# A nanobody against the strands and loops of a thioester hydrolase

The surface covered by this nanobody was a patch of β-strands and neighboring loops on an acyl-CoA thioester hydrolase from Rubritalea, together with stretches near both ends of the chain. It mixed acidic side chains with hydrophobic ones and exposed backbone. All structures and binding outcomes described here were predicted by computer rather than measured.

Target sequence: MKEFPVYERRVQFCDTDMARIVHFSKVLCMVEEAEHALLHDIGVPAVDRDGGFPKVHVEIDYRSPLRYRDIAAIQFRLLEVGSKSLSYGFRIYVGERLAAEGRITTVLIDMEGKSRVISDEWRQTLSEYVADWEDVGQLGA

Starting nanobody: EVQLVESGGGLVQAGGSLRLSCVASGITVGKRYMAWYRQPPGNERDWVATIGALAIQYADSVKGRFTVSRDNAKNTLYLQMNSLEPEDTATYYCWDLGLDIWGQGTLVTVSS

The two are predicted to dock like this:
Amino acid sequence: MKEFPVYERRVQFCDTDMARIVHFSKVLCMVEEAEHALLHDIGVPAVDRDGGFPKVHVEIDYRSPLRYRDIAAIQFRLLEVGSKSLSYGFRIYVGERLAAEGRITTVLIDMEGKSRVISDEWRQTLSEYVADWEDVGQLGA
Amino acid sequence: EVQLVESGGGLVQAGGSLRLSCVASGITVGKRYMAWYRQPPGNERDWVATIGALAIQYADSVKGRFTVSRDNAKNTLYLQMNSLEPEDTATYYCWDLGLDIWGQGTLVTVSS
Repeated sequence: MKEFPVYERRVQFCDTDMARIVHFSKVLCMVEEAEHALLHDIGVPAVDRDGGFPKVHVEIDYRSPLRYRDIAAIQFRLLEVGSKSLSYGFRIYVGERLAAEGRITTVLIDMEGKSRVISDEWRQTLSEYVADWEDVGQLGA
Repeated sequence: EVQLVESGGGLVQAGGSLRLSCVASGITVGKRYMAWYRQPPGNERDWVATIGALAIQYADSVKGRFTVSRDNAKNTLYLQMNSLEPEDTATYYCWDLGLDIWGQGTLVTVSS
């Protein structure tokens, strides 16, 4: 079984708001960076000339703030390959501290926005990365 | 099969030094996000240090005394521990975030 590598990125000033922490919506942008980078690396691009994988469901719990210059480490795992959909879990750490966690679901669409079945070739590639997921609590619990 | 195996623990006098090793198999250490934790006798695991692609971070209690490094040729993560104190006595564990796996640990005992 193959894995998605941890995606790391430094919090930029433009990610933050007046509270001096990362805006809640920017946390989702960081998760999307990880999703797209990992899909690209395995040859199943999140967006190409034939369509893409827009998000149709997001669950996120904000556990602690991300601050300017923190290095966000994003653990991102494919949990299920549906007929037309992909389901993922994610956790975001700063050092040992859990900053956020949740789930996202995407659906494959064509250029007209209609859902379509994930090809056998992509399904075979994606199936190698499907992983078990347990709720956070193992670290520091 | 992916495994992390720690070694290099032992008995050392306060003020001494040890270098712990975490040898990986089944994966390449590379630039992976990995960490050292320790579990003092009768206590919970405490974070010691984290090394990723972008930076190394240390717990306040070990800053300036401990150094994390890695040697990709040996596929090994290191923890160099200097100026050891009795409070550093613990079983030390290597952890990989991406796979969420732990080594079996290596015991460090610091005597006064």

Residues are numbered sequentially along each chain, not by an antibody scheme. Each round modified the current lead, initially the starting design.

## CDR1 and CDR2 around the target's Glu8

Round 1 made Y33F in CDR1, the first binding loop, and predicted affinity fell. The binder's Tyr33 had rested against the target's Val6, Glu8 and Ala73 and hydrogen-bonded to the backbone of Gly95. Phenylalanine lacks the hydroxyl for that bond, a plausible cause, although the variant could not be placed reliably.

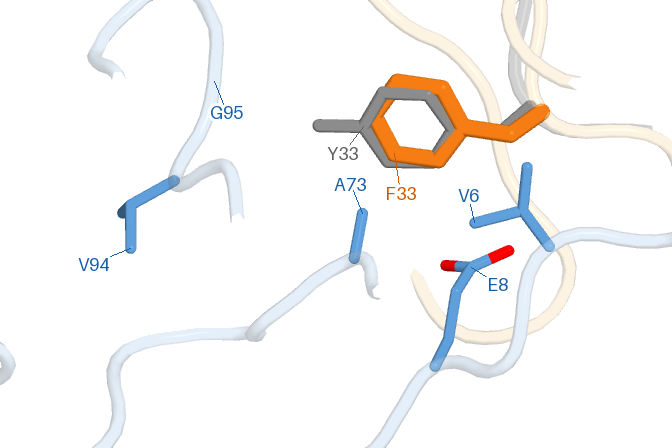
Y33F, with the old side chain in gray, the new one in orange, and target residues including Val6, Glu8 and Gly95 in blue. These views use one predicted model apiece and draw its polar contacts as dashes; only those that persist from model to model count as bonds in the text.

Round 2 paired R32H in CDR1 with L54R in CDR2 and was computed to be unfavorable. The binder's Arg32 had formed a salt bridge with the target's Glu3, which a mostly neutral histidine would struggle to keep. Its Leu54 had lain against the target's Glu8, Arg9 and Ile71. With no dependable structure for the pair, neither substitution could be singled out.

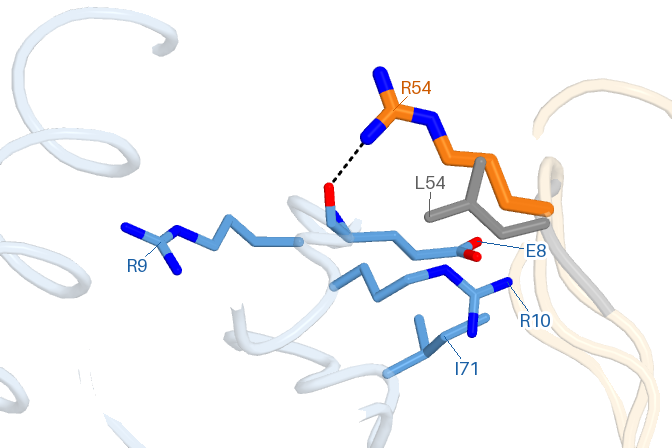
L54R beside the target's Glu8, Arg9 and Ile71.

In round 3, L54Y alone was predicted to impair binding. The new binding geometry was uncertain, but leucine's place against the target's Glu8, Arg9 and Ile71 may have been ill suited to a longer, more polar side chain.

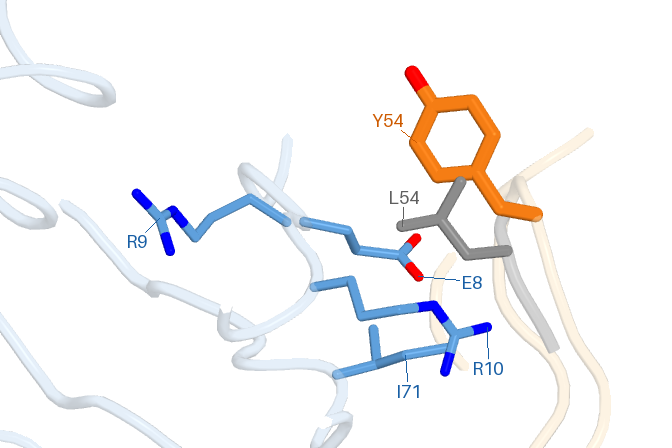
L54Y beside the target's Glu8, Arg9 and Ile71.

Predicted affinity was lower with Y33T in round 4. Threonine has a hydroxyl, but is probably too short to reach the target's Gly95 or cover Val6 and Ala73 as the ring had. No trustworthy complex emerged to confirm this.

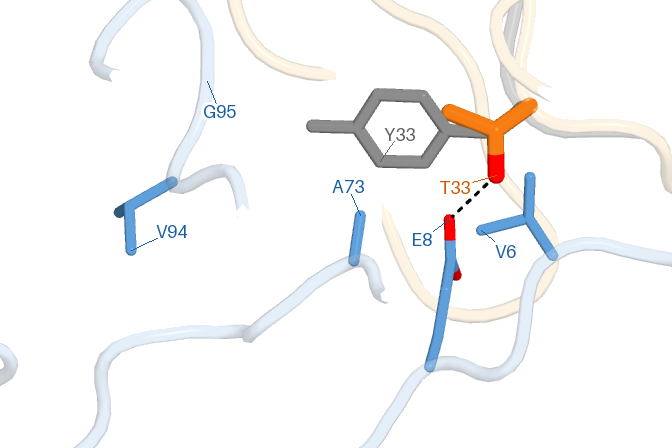
Y33T with the target's Val6, Ala73 and Gly95.

## CDR3 by the target's Arg77, and the loops near Gly95

Round 5 placed G98I in CDR3, and the calculation disfavored it. The binder's Gly98 had hydrogen-bonded through its backbone to the target's Arg77. A branched, nonpolar side chain may have been a poor match for these polar surroundings, though its contacts remained unresolved.

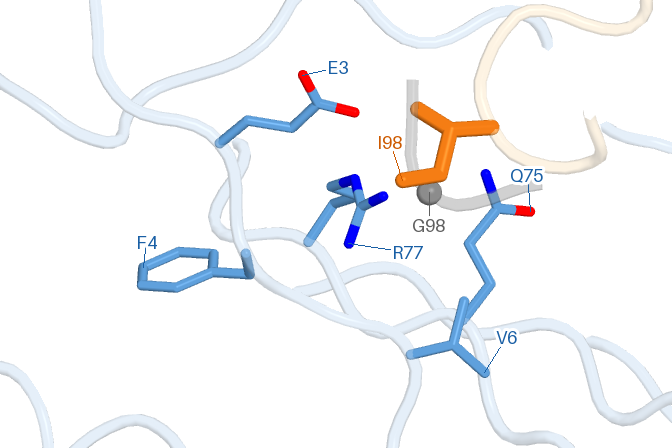
G98I among the target's Glu3, Gln75 and Arg77.

With G52Q in CDR2, round 6 saw predicted affinity fall sharply. The binder's Gly52 had only grazed the target's Glu8, and the variant had no clear binding mode, so contacts did not explain the drop. The loop may have needed glycine's small size or backbone freedom.

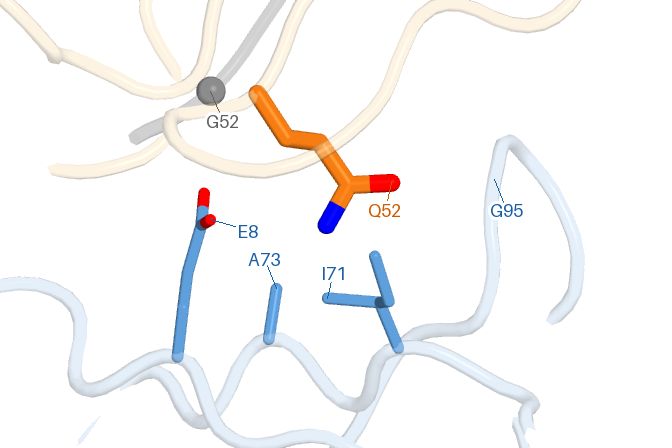
G52Q near the target's Glu8, Ile71 and Ala73.

Round 7 tried G98D, which was computed to be unfavorable. Whether the backbone bond to the target's Arg77 survived was unclear, since the variant's placement was uncertain. Aspartate could in principle pair with that arginine, but its charge may instead have been repelled by the target's Glu3.

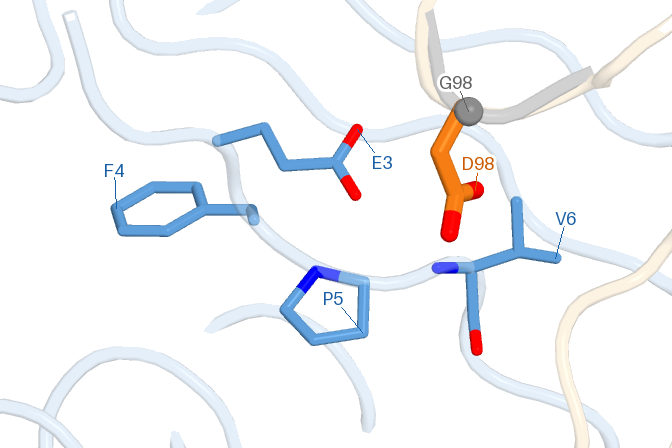
G98D laid onto the earlier design's pose, with the target's Glu3, Phe4, Pro5 and Val6.

Y33S, in round 8, lowered predicted affinity and gave no reliable structure. Phenylalanine had offered a ring without a hydroxyl, and threonine and serine the reverse. The binder's Tyr33 seemed to need both, the ring covering the target's Val6 and Ala73 while holding the hydroxyl out to Gly95.

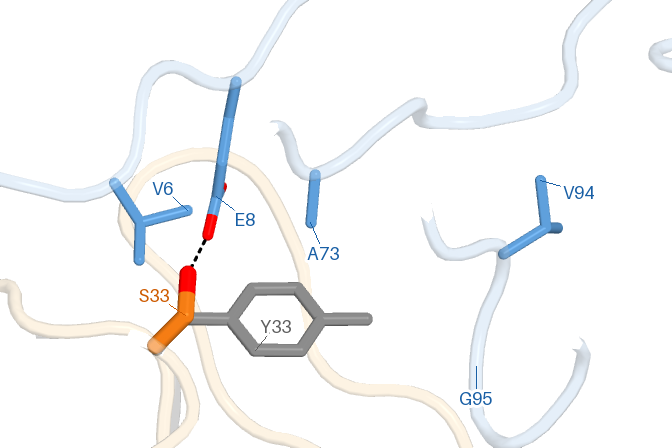
Y33S with the target's Val6, Ala73 and Gly95.

Round 9 introduced G52Y and was strongly disfavored by the calculation. A large ring replaced a glycine that had scarcely met the target's Glu8, and no convincing arrangement was found. As with glutamine, crowding or loop strain was a possible cause. The starting design remained the current lead.

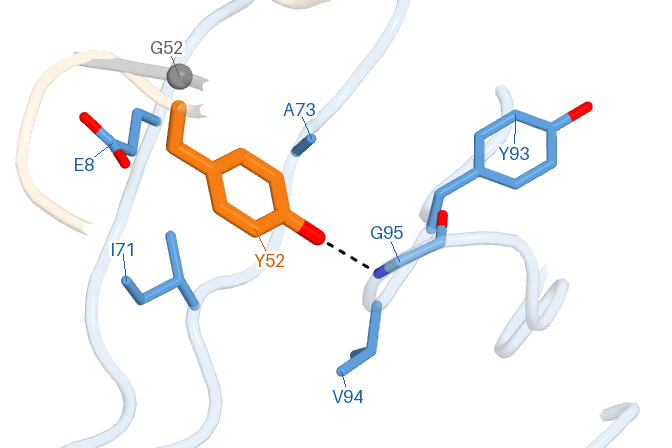
G52Y near the target's Glu8, Ile71, Tyr93 and Gly95.

Round 10 made T50I in CDR2, and predicted affinity rose sharply. The binder's Thr50 had merely brushed the target's Gly95, whereas isoleucine settled against both Gly95 and Glu96. Farther along the loop, the binder's Leu54 and Ala55 gained backbone hydrogen bonds to the target's Glu8, and Ala55 met its Ile71, although Leu97 in CDR3 stopped packing against the target's Gln75. The larger hydrophobic side chain probably filled a gap and seated CDR2 more closely. This became the current lead.

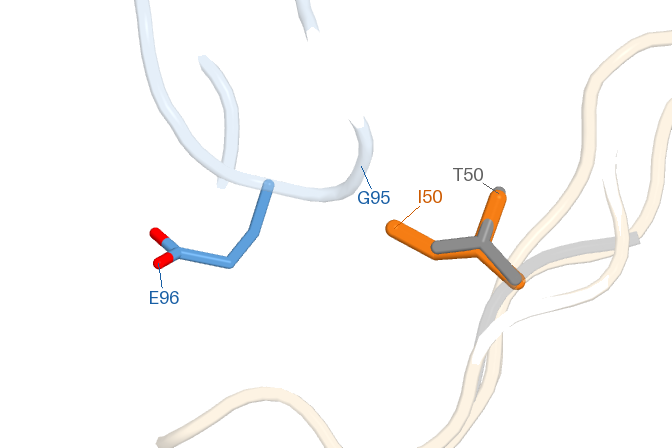
T50I against the target's Gly95 and Glu96.

## The target's glutamates and C-terminal tail

In round 11, R32N was predicted to impair binding severely. The binder's salt bridge to the target's Glu3 gave way to a glancing contact, and its Ala55 lost hold of the target's Glu8 and Ile71. New contacts from the binder's Leu97 to the target's Gln75 and Arg77 did not compensate, suggesting that arginine's reach and charge mattered.

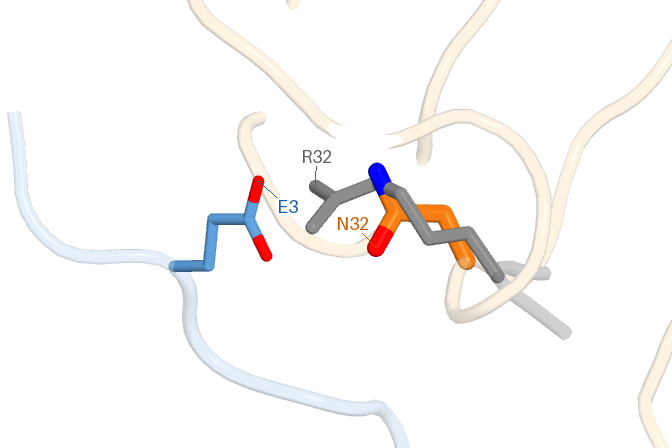
R32N opposite the target's Glu3.

Round 12 combined A53S in CDR2 with L97I in CDR3, and predicted affinity was far lower. The binder's Ser53 kept the backbone bond to the target's Glu8 and added a side-chain bond. Its Ile97 retained the target's Gln75 and Tyr93 but traded Val6 for Leu139. Meanwhile, binder positions 54 and 55 lost the contacts that had arrived with T50I. Either substitution could have shifted the loops, and an extra hydrogen bond was no guarantee of a gain.

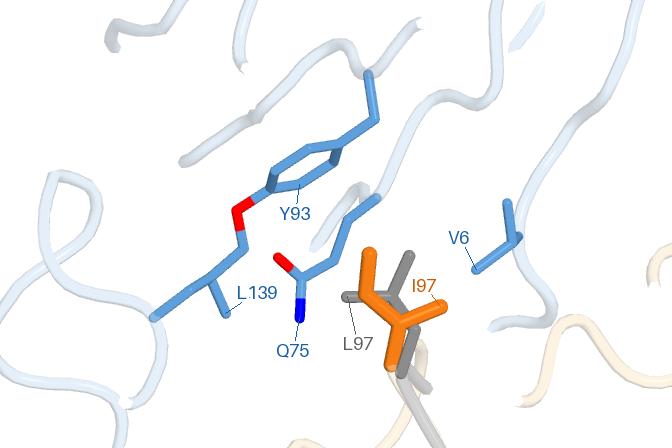
L97I among the target's Val6, Gln75, Tyr93 and Leu139.

Round 13 brought A55S in CDR2 and D100N in CDR3, a pair favored by the calculation. The binder's Ser55 gave up alanine's contact with the target's Ile71 but bonded to Glu8 through both side chain and backbone. Its Asn100 kept aspartate's contact with the target's Gly137, added Val136 and hydrogen-bonded to the Asp135 backbone. Elsewhere, the binder's Tyr33 reached the target's Leu139, and the binder's Gln57 bonded to the target's Glu96 backbone.

Adding hydrogen-bond donors and removing a negative charge plausibly suited this acidic surface, though the credit could not be divided. Both substitutions joined T50I in the current lead.

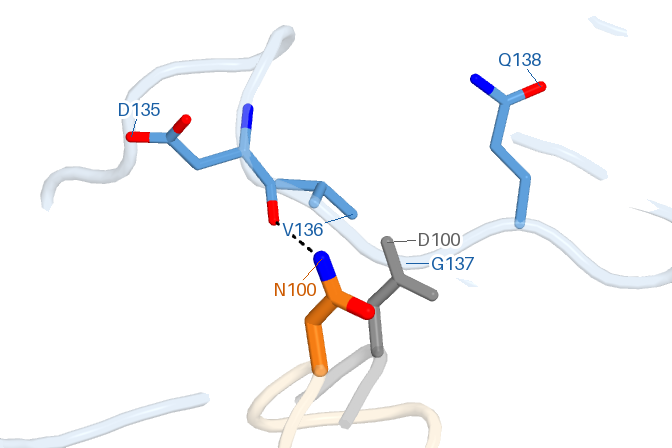
D100N alongside the target's Asp135, Val136 and Gly137.

Predicted affinity fell steeply in round 14, with I50R and S55L. The binder's Ile50, by then resting on the target's Glu96 and Leu139, became an arginine that touched Gly95 and formed a salt bridge with Glu96. Its Leu55 met the target's Ile71 but lost serine's bonds to Glu8. The binder also gained contacts through Thr28 and Tyr37, while its Tyr33 let go of the target's Gly95 and Leu139. The lost hydrogen bonds and packing may have outweighed the new charge pair.

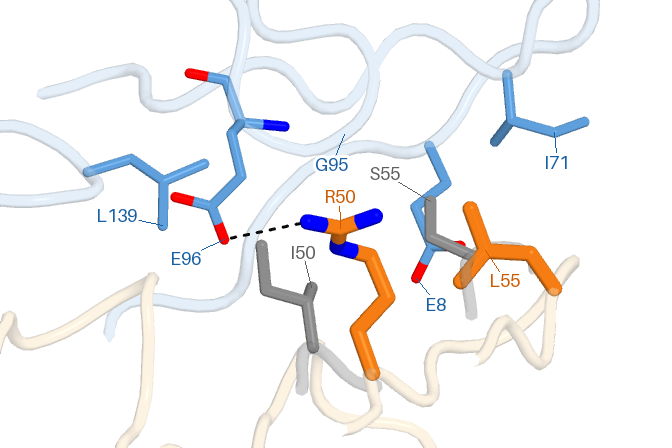
I50R and S55L with the target's Glu8, Ile71, Glu96 and Leu139.

## Between the target's two terminal stretches

Round 15 tested G98N, which was predicted to improve binding. The binder's Asn98 preserved glycine's backbone bond to the target's Arg77 and added hydrogen bonds to Glu3, Gln75 and the backbone of Phe4. The binder's Leu97 left the target's Val6, gaining packing with Tyr93 and a backbone bond with Gly137, while Leu54 in CDR2 parted from the target's Arg9. A neutral amide can both donate and accept hydrogen bonds, which may explain why it fared better than isoleucine or aspartate had in the starting design. G98N was carried forward.

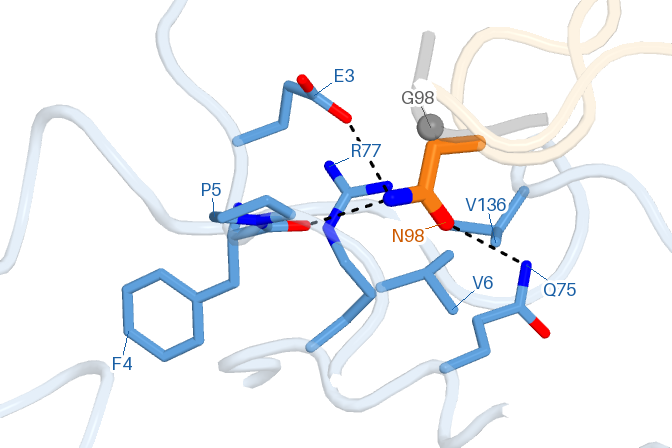
G98N among the target's Glu3, Phe4, Gln75 and Arg77.

Y33F with N100Y, in round 16, was computed to be highly unfavorable. The binder's Phe33 still covered the target's Val6, Glu8 and Ala73 but lost Leu139 and the Gly95 hydrogen bond. Its Tyr100 simply lay against the target's Gly137, as asparagine had. The binder's Ile50, Leu97 and Leu99 lost some packing, while its Ser55 gained the target's Ile71. The missing hydroxyl at position 33 echoed round 1, but N100Y may have contributed.

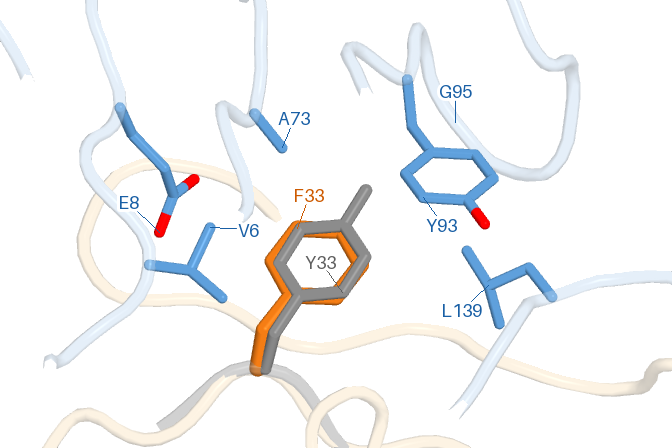
Y33F with the target's Val6, Glu8, Gly95 and Leu139.

Round 17 made N98R, and predicted affinity was much lower. The variant could not be positioned with confidence. Despite a charge complementary to the target's Glu3, arginine was probably too long to reproduce asparagine's bonds to Glu3, Phe4 and Gln75, and the target's Arg77 may have repelled it.

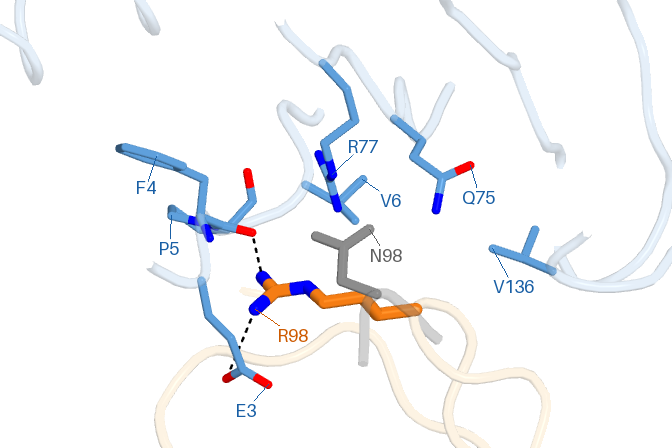
N98R among the target's Glu3, Phe4, Gln75 and Arg77.

## The interface as a whole

The best design was the lead from round 15, carrying T50I, A55S, G98N and D100N. Its predicted affinity was far higher than that of the starting design, and its interface was modelled with confidence.

Final nanobody: EVQLVESGGGLVQAGGSLRLSCVASGITVGKRYMAWYRQPPGNERDWVAIIGALSIQYADSVKGRFTVSRDNAKNTLYLQMNSLEPEDTATYYCWDLNLNIWGQGTLVTVSS

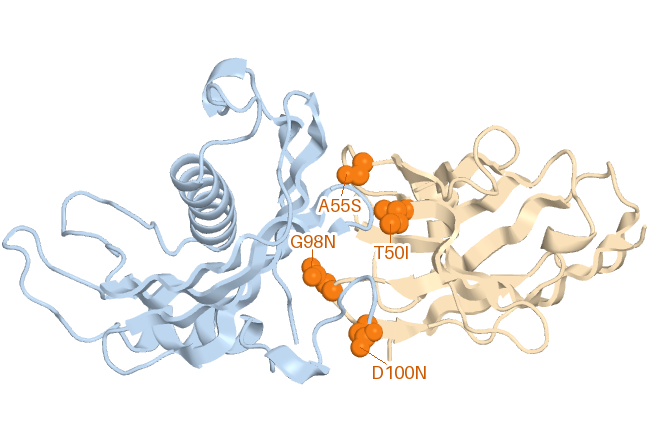
The final complex, with the target in pale blue, the binder in pale orange and side chains that differ from the start as orange spheres.

In the binder's CDR1, the predictions favored a long, positive Arg32 facing the target's Glu3, and Tyr33 with both ring and hydroxyl. In CDR2 they favored hydrophobic Ile50 against the target's Gly95 and Glu96, glycine at 52, leucine at 54, and backbone hydrogen bonds from positions 53 to 55 to the target's Glu8. In CDR3 they favored a compact, neutral amide at 98. The binder's polar Ser55 and Asn100 were supported only as a pair, as was keeping Ala53 and Leu97.

The predictions disfavored bulk at binder position 52, tyrosine at 54, asparagine at 32, every tested replacement of Tyr33, and isoleucine, aspartate or arginine at 98. Although this surface was acidic, no variant that introduced an arginine was favored. Predicted binding improved with modestly sized, neutral side chains that added packing or hydrogen bonds while CDR2 kept its hold on the target's Glu8.